The target is a DUF2642 domain-containing protein from Paenibacillaceae.

Target sequence: MNVLYPYHTSPVNPSQVSPSQVSPSQIQMVSSIDPYVVEALSRLVGRCVLLETTRGAIEGAIVDVKPDHVLLQLHSRQACVRIAEIVWTMPL

Starting nanobody, numbered sequentially along the chain: EVKLVESGGGLVQPGGSLRLSCAASGFISRIRSMAWYRQTPGKQRDLVADITTSGITFYGDSVKGRFTISRDNTKNTVYLQMNSLKPEDTAVYYCTALVRYDDDEDWYKRSWGQGTQVTVSS

Predicted starting complex, target first:
Amino acid sequence: MNVLYPYHTSPVNPSQVSPSQVSPSQIQMVSSIDPYVVEALSRLVGRCVLLETTRGAIEGAIVDVKPDHVLLQLHSRQACVRIAEIVWTMPL
Amino acid sequence: EVKLVESGGGLVQPGGSLRLSCAASGFISRIRSMAWYRQTPGKQRDLVADITTSGITFYGDSVKGRFTISRDNTKNTVYLQMNSLKPEDTAVYYCTALVRYDDDEDWYKRSWGQGTQVTVSS
């Protein structure tokens, strides 16, 4: 299944990104980091979840949460999942 | 391969109710959860409700308390009971399923139905 939207890869709205004069080290990751999402995921540490990503869904226990990723314990290995790629998380 | 067939969409007045159905066929033993998503023109598909094979449910914030997802294990069918419908619920509703890869118990791929139109207007 391919869920393509005209704007998912285009910065047409808003095109104000180019007027930004901040240095790369001063740029906040506002479009990639949501502190409410990080907080919600952090409360699930130790729980098994069904986690939908843009590439497929994965089932595992949340081990750790950082601002940009979640570490999941799967059956026999761990997976580092970028929070920017998470669509939703369902506690099991 | 899992095949999903939706039914039950239509036109309804604000405050009304509608019940969507989605029948699954094919490799149904590999299904982990079934869900409803909806899409309005120009927007991304939004999760409406999800139900796992063990009965755990999840709802999007805008529909919680108004919509109920349920499943009939004997028919491999999920339902979406939509009550207190509002004009903003107007969308194409898609049935979906998370379907396990053969030997990979950790990963799932989402399979989609063709969608059914729900229109809420006076």
């Amino acid at each position: 299944m391919n869920v393509l939207y005209p704007y998912h890869t285009s910065p047409v709205n808003p095109s104000q990104v180019s007027p930004s004069q901040v240095s790369p080290s001063q740029i906040q990751m506002v479009s990639s980091i949501d502190p409410y999402v990080v907080e919600a995921l952090s409360r699930l540490v130790g729980r098994c979840v069904l986690l939908e990503t843009t590439r497929g869904a994965i089932e595992g226990a949340i081990v750790d949460v950082k601002p940009d990723h979640v570490l999941l314990q799967l059956h026999s290995r761990q997976a580092c999942v970028r929070i920017a790629e998470i669509v939703w998380t369902m506690p099991l | 391969e899992v095949k999903l067939v939706e039914s039950g969409g239509g036109l309804v007045q604000p405050g009304g109710s509608l019940r969507l159905s989605c029948a699954a066929s094919g490799f149904i033993s590999r299904i982990r959860s079934m869900a409803w998503y909806r899409q309005t023109p120009g927007k991304q598909r939004d999760l409406v409700a999800d139900i796992t094979t063990s009965g755990i449910t999840f709802y999007g914030d805008s529909v919680k308390g108004r919509f109920t997802i349920s499943r009939d294990n004997t028919k491999n069918t999920v339902y979406l009971q939509m009550n207190s419908l509002k004009p903003e619920d107007t969308a194409v509703y898609y049935c979906t399923a998370l379907v396990r890869y053969d030997d990979d118990e950790d990963w799932y791929k989402r399979s989609w139905g063709q969608g059914t139109q729900v229109t809420v207007s006076s």

All structures and outcomes here are computed predictions, and no binding has been measured.

The affinity of the Y108R variant is predicted to come out behind that of the starting nanobody. In the binder's CDR3, Tyr108 lies against target Leu50, Ala57 and Glu59, pairs backbones with Ala57 and hydrogen-bonds to Glu59. Arginine could in principle attract that glutamate, but the variant cannot be placed reliably, suggesting that a flexible, charged chain is a poor substitute for the ring.

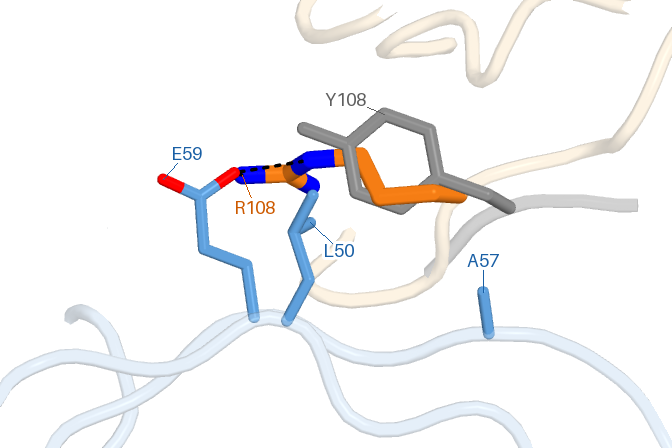
Y108R beside target Leu50, Ala57 and Glu59, with the old side chain gray, the new one orange and target residues blue. These views use one predicted model apiece and draw its polar contacts as dashes; the description keeps to bonds found in a majority of the models.

Under D50W, modelled binding to the target is worse. Binder Asp50, in CDR2, rests against target Met90. With tryptophan there is no dependable model of the complex, possibly because the indole is too bulky for the space.

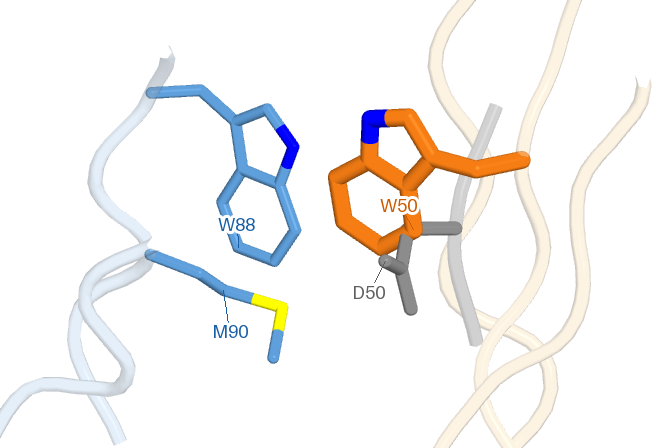
D50W with target Trp88 and Met90.

In this binder, R32E with D106S reduces predicted binding. Arg32 in CDR1 forms a salt bridge with target Glu59, while binder Asp106 pairs backbones with Glu59, touches target Leu74 and hydrogen-bonds to His75. The variant's position is uncertain. Repulsion between the new glutamate and Glu59 is a plausible cause, although the serine may contribute.

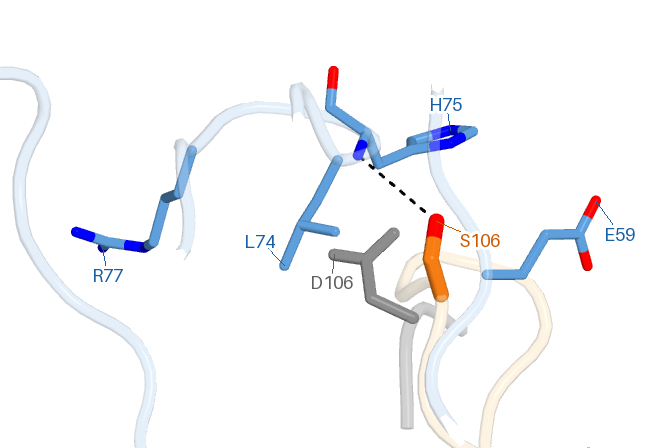
D106S with target Glu59, Leu74, His75 and Arg77.

The interface for S33I with Y108D is expected to be worse than that of the running best, still the starting nanobody. Binder Ser33 only grazes target Leu50, whereas Tyr108 covers both Leu50 and Ala57. No convincing arrangement emerges for the variant. Aspartate would bring negative charge near target Glu59 while removing the ring, but its effect cannot be separated from that of the isoleucine.

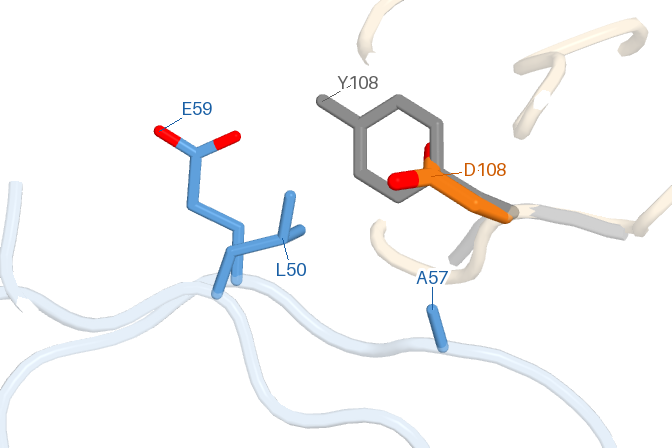
Y108D, superposed on the earlier design's pose, with target Leu50, Ala57 and Glu59.

The form of the binder carrying L98V and E105N is predicted to grip the target less tightly. In CDR3, Leu98 sits against a hydrophobic patch of target Leu50, Ala57 and Trp88, and Glu105 merely brushes target His75. The new contacts cannot be established. Valine may be too short for the patch, though this design does not isolate it.

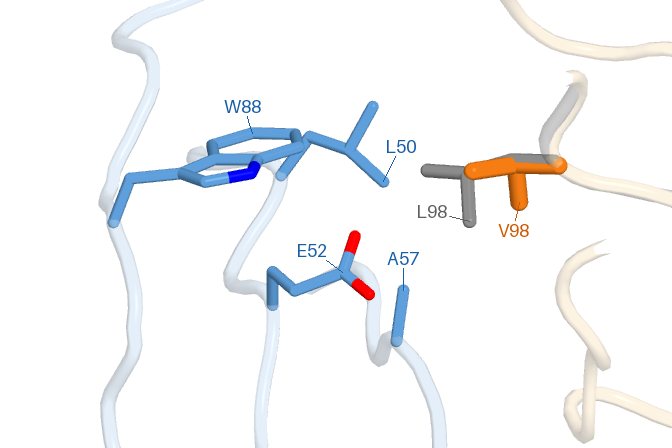
L98V, superposed on the earlier design's pose, with target Leu50, Glu52, Ala57 and Trp88.

D106Q with W107I leaves the binder's computed hold on the target tighter. Binder Gln106 keeps the backbone pairing with target Glu59 and now leans on that residue, while binder Glu105 takes over contact with target Leu74 and His75. Binder Ile107 touches only target Ile58, where tryptophan also reaches Gly56 and Ala57. The loop may settle more comfortably, but neither substitution can take sole credit. Both are carried forward.

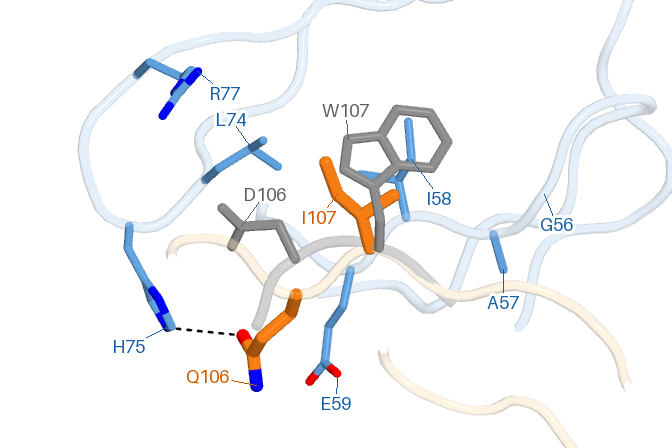
D106Q and W107I with target Gly56 to Glu59, Leu74, His75 and Arg77.

Set against the new running best, the predicted affinity of the Y108F variant comes out behind. Binder Phe108 preserves the packing and backbone pairing with target Ala57 but loses the hydrogen bond to Glu59 and the contact with Leu50. Binder Glu105 also stops packing against target His75. Since only a hydroxyl is removed, that group probably helps to anchor the ring.

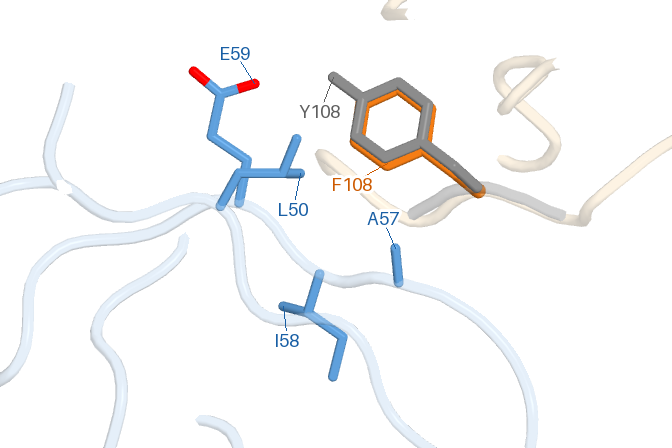
Y108F with target Leu50, Ala57, Ile58 and Glu59.

Under I56N, T57I and D102P together, predicted binding is better. Binder position 56 touches target Leu92 before and after, and positions 57 and 102 make no lasting target contact in either form. Elsewhere, binder Asp104 gains a salt bridge with target Arg77, and Gln106 gains packing against target Leu74 and a hydrogen bond to the Glu59 backbone. Binder Glu105 gives up target Leu74 and the backbones of His75 and Ser76. Proline may stiffen CDR3 in a useful shape, but it is not tested alone. All three substitutions are kept.

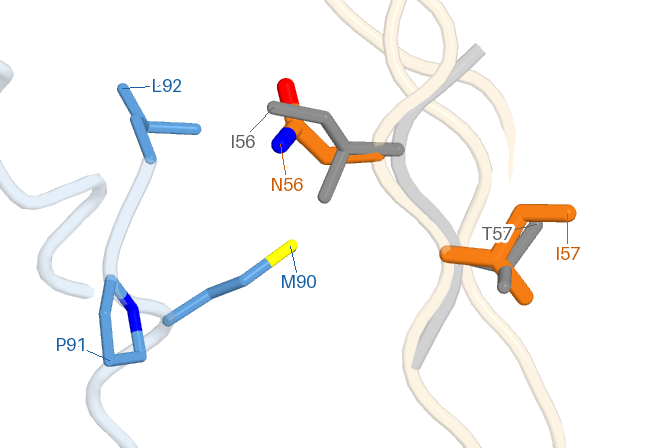
I56N and T57I, with the old binder superposed on the new pose, beside target Met90, Pro91 and Leu92.

In this binder, D50S with R110Q reduces modelled binding. Binder Ser50 scarcely reaches target Met90, against which aspartate packs, and binder Gln110 retains only a glancing contact with target Glu52 in place of arginine's salt bridge. Either the shorter side chain or the missing positive charge could account for the decline.

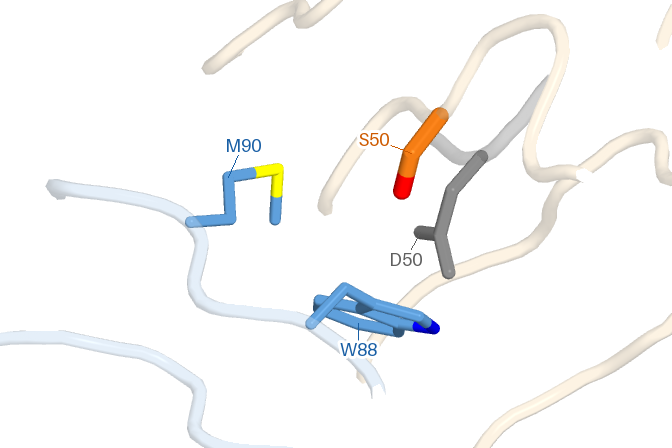
D50S with target Trp88 and Met90.

The interface for Q106S is predicted to be worse than that of the running best. Binder Gln106 lies along target Glu59, Leu74 and His75, hydrogen-bonding to both Glu59 and His75. Serine keeps only the backbone pairing with Glu59 and contact with Leu74, presumably because it is too short to span the target's strand and neighbouring loop.

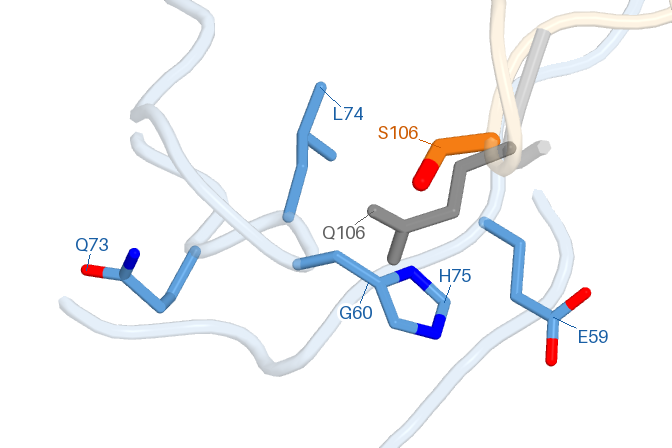
Q106S with target Glu59, Gly60, Gln73, Leu74 and His75.

The F58I form of the binder is expected to grip the target more tightly. In CDR2, Phe58 contacts target Met90, whereas isoleucine contacts both Trp88 and Met90. Binder Asp50 now also reaches Trp88, and binder Asn56 reaches Met90. The compact, branched side chain seems to let CDR2 sit closer to this hydrophobic strand, and the design becomes the running best.

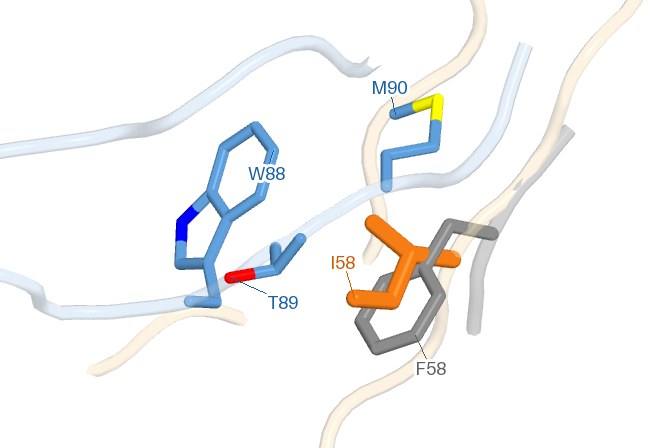
F58I with target Trp88, Thr89 and Met90.

R32E with E105D leaves the binder's predicted hold far looser. In the running best, Arg32 pairs with target Glu59, and Glu105 touches and hydrogen-bonds to target His75. The variant has no reliable placement. This is the second loss involving R32E, which fits charge repulsion, although shortening binder residue 105 could also matter.

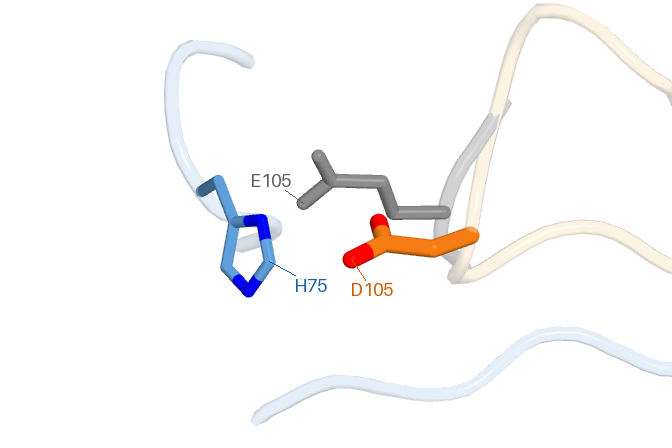
E105D with target His75.

The computed affinity of the variant with R32H, T52A and I58V comes out far behind the running best. Mostly neutral histidine is unlikely to sustain the salt bridge to target Glu59. Alanine and valine trim side chains that rest on target Met90 and, for binder position 58, Trp88. Without a trustworthy model of the complex, these possible causes remain unresolved.

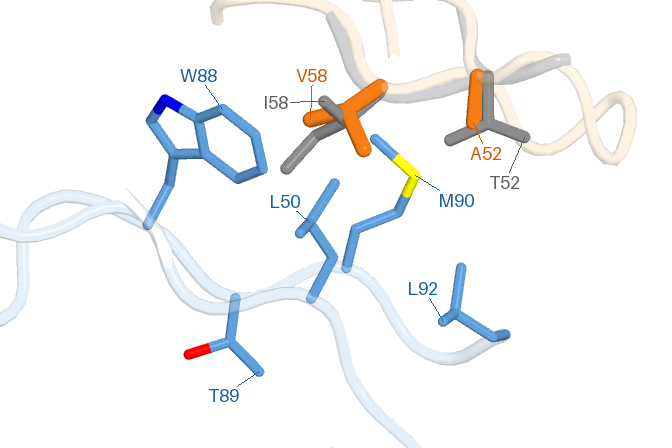
I58V and T52A, superposed on the earlier design's pose, with target Leu50, Trp88, Thr89, Met90 and Leu92.

Under I58M, L98A and Q106S, predicted binding is far worse. Binder Met58 keeps target Trp88 and Met90 and adds Thr89. Binder Ala98, however, loses target Leu50 and hardly meets Ala57, and Ser106 no longer packs against target Glu59 or His75. Q106S alone gives a milder loss in an earlier design, so the lost hydrophobic contact at binder position 98 plausibly adds to the cost.

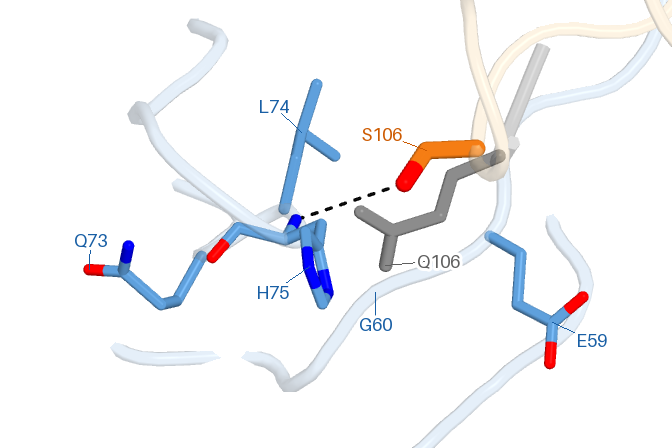
Q106S with target Glu59, Gly60, Gln73, Leu74 and His75.

In this binder, combining N56I, I58M and I107Y sharply reduces expected binding. Binder positions 56 and 58 keep their partners, and Tyr107 adds target Leu74 to the existing contact with Ile58. Packing is lost between binder Asp50 and target Trp88, and between binder Gln106 and target Glu59. These modest changes do not explain so large a drop.

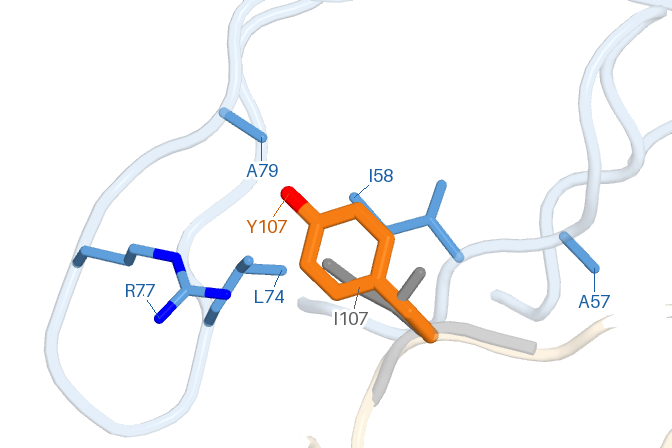
I107Y with target Ala57, Ile58, Leu74, Arg77 and Ala79.

The modelled interface for I107H is worse than that of the running best. Binder Ile107 packs against target Ile58, whereas histidine only skims Ala57 and Ile58. Binder Glu105 replaces Asp104 in the salt bridge with target Arg77 and loses its packing against His75. A polar ring appears to suit the target's isoleucine less well than an aliphatic side chain does.

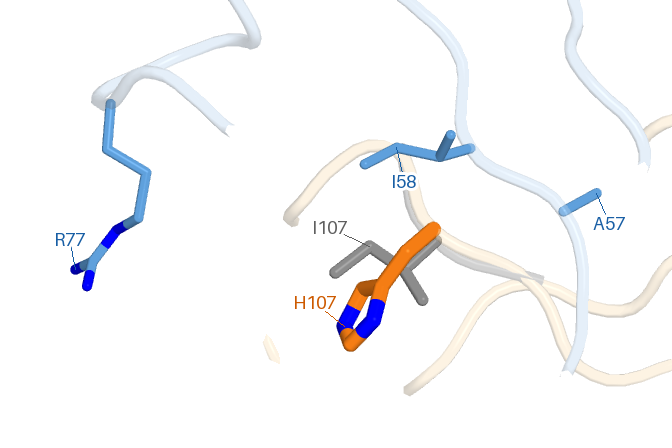
I107H with target Ala57, Ile58 and Arg77.

The L98V form of the binder is predicted to grip the target far less tightly. Binder Leu98 rests on target Leu50 and Ala57, and with valine the complex is no longer modelled with confidence. The substitution stands alone here, suggesting that hydrophobicity is insufficient without leucine's reach and shape.

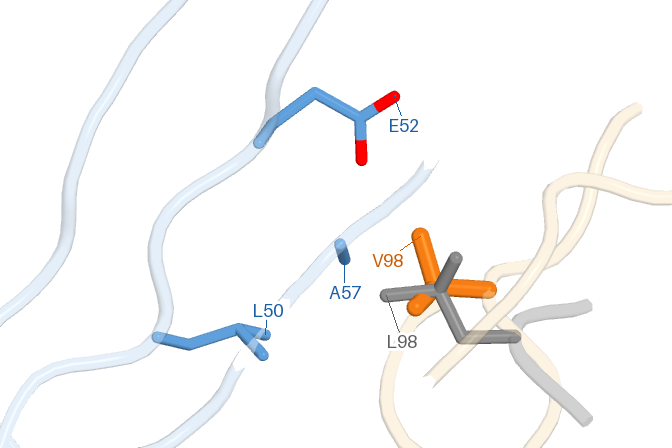
L98V with target Leu50, Glu52 and Ala57.

L98F leaves the binder's computed hold far looser than that of the running best. Phenylalanine offers more hydrophobic surface for target Leu50 and Ala57, yet no well-defined binding arrangement results. With both smaller and larger replacements faring poorly, the site probably demands a close steric fit.

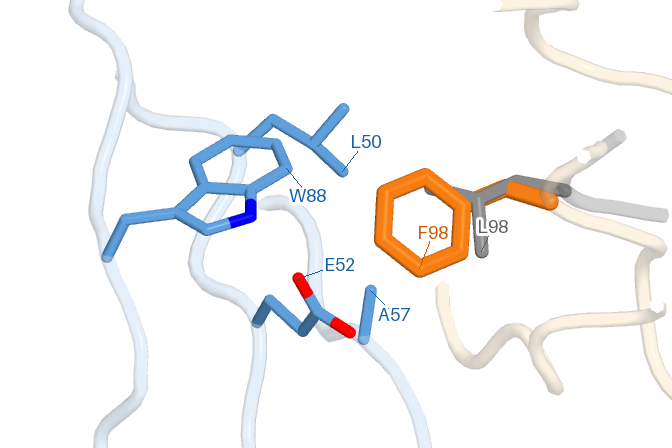
L98F with target Leu50, Glu52, Ala57 and Trp88.

The best design overall carries I56N, T57I, F58I, D102P, D106Q and W107I. It is predicted to bind far better than the starting nanobody, with moderate confidence in the modelled interface.

Final sequence: EVKLVESGGGLVQPGGSLRLSCAASGFISRIRSMAWYRQTPGKQRDLVADITTSGNIIYGDSVKGRFTISRDNTKNTVYLQMNSLKPEDTAVYYCTALVRYPDDEQIYKRSWGQGTQVTVSS

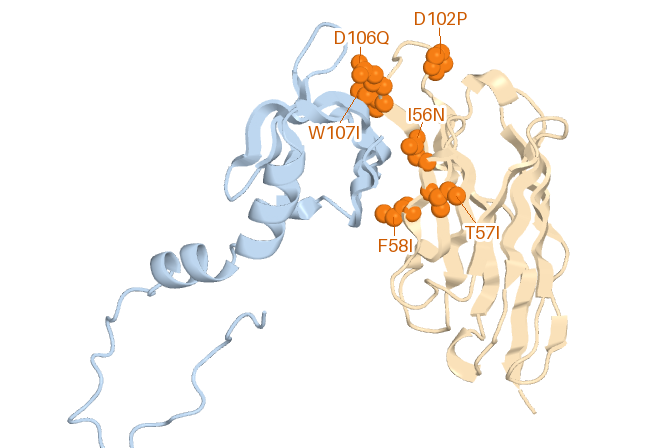
The final complex, with the target pale blue, the binder pale orange and side chains that differ from the start as orange spheres.

The predictions favor a binder whose CDR3 pairs backbones with target Ala57 and Glu59, through positions 108 and 106 respectively. The preferred side chains are a tyrosine at 108 that hydrogen-bonds to Glu59, an aliphatic residue at 107 against target Ile58, a long polar glutamine at 106 reaching target Leu74 and His75, and leucine at 98 over target Leu50 and Ala57. Target Trp88 and Met90 form a second patch, best served by isoleucine at binder position 58, alongside Asp50, Thr52, Asn56 and framework Tyr37 and Leu47. Around these contacts, the favored design keeps complementary charges, with binder Arg32, Arg110 and Asp104 facing target Glu59, Glu52 and Arg77, respectively.

The predictions argue against resizing binder Leu98, removing the hydroxyl or ring of Tyr108, shortening Gln106 to serine, and placing tryptophan at 50 or histidine at 107. They also disfavor giving up Arg32 or Arg110, although that evidence comes only from designs with more than one substitution.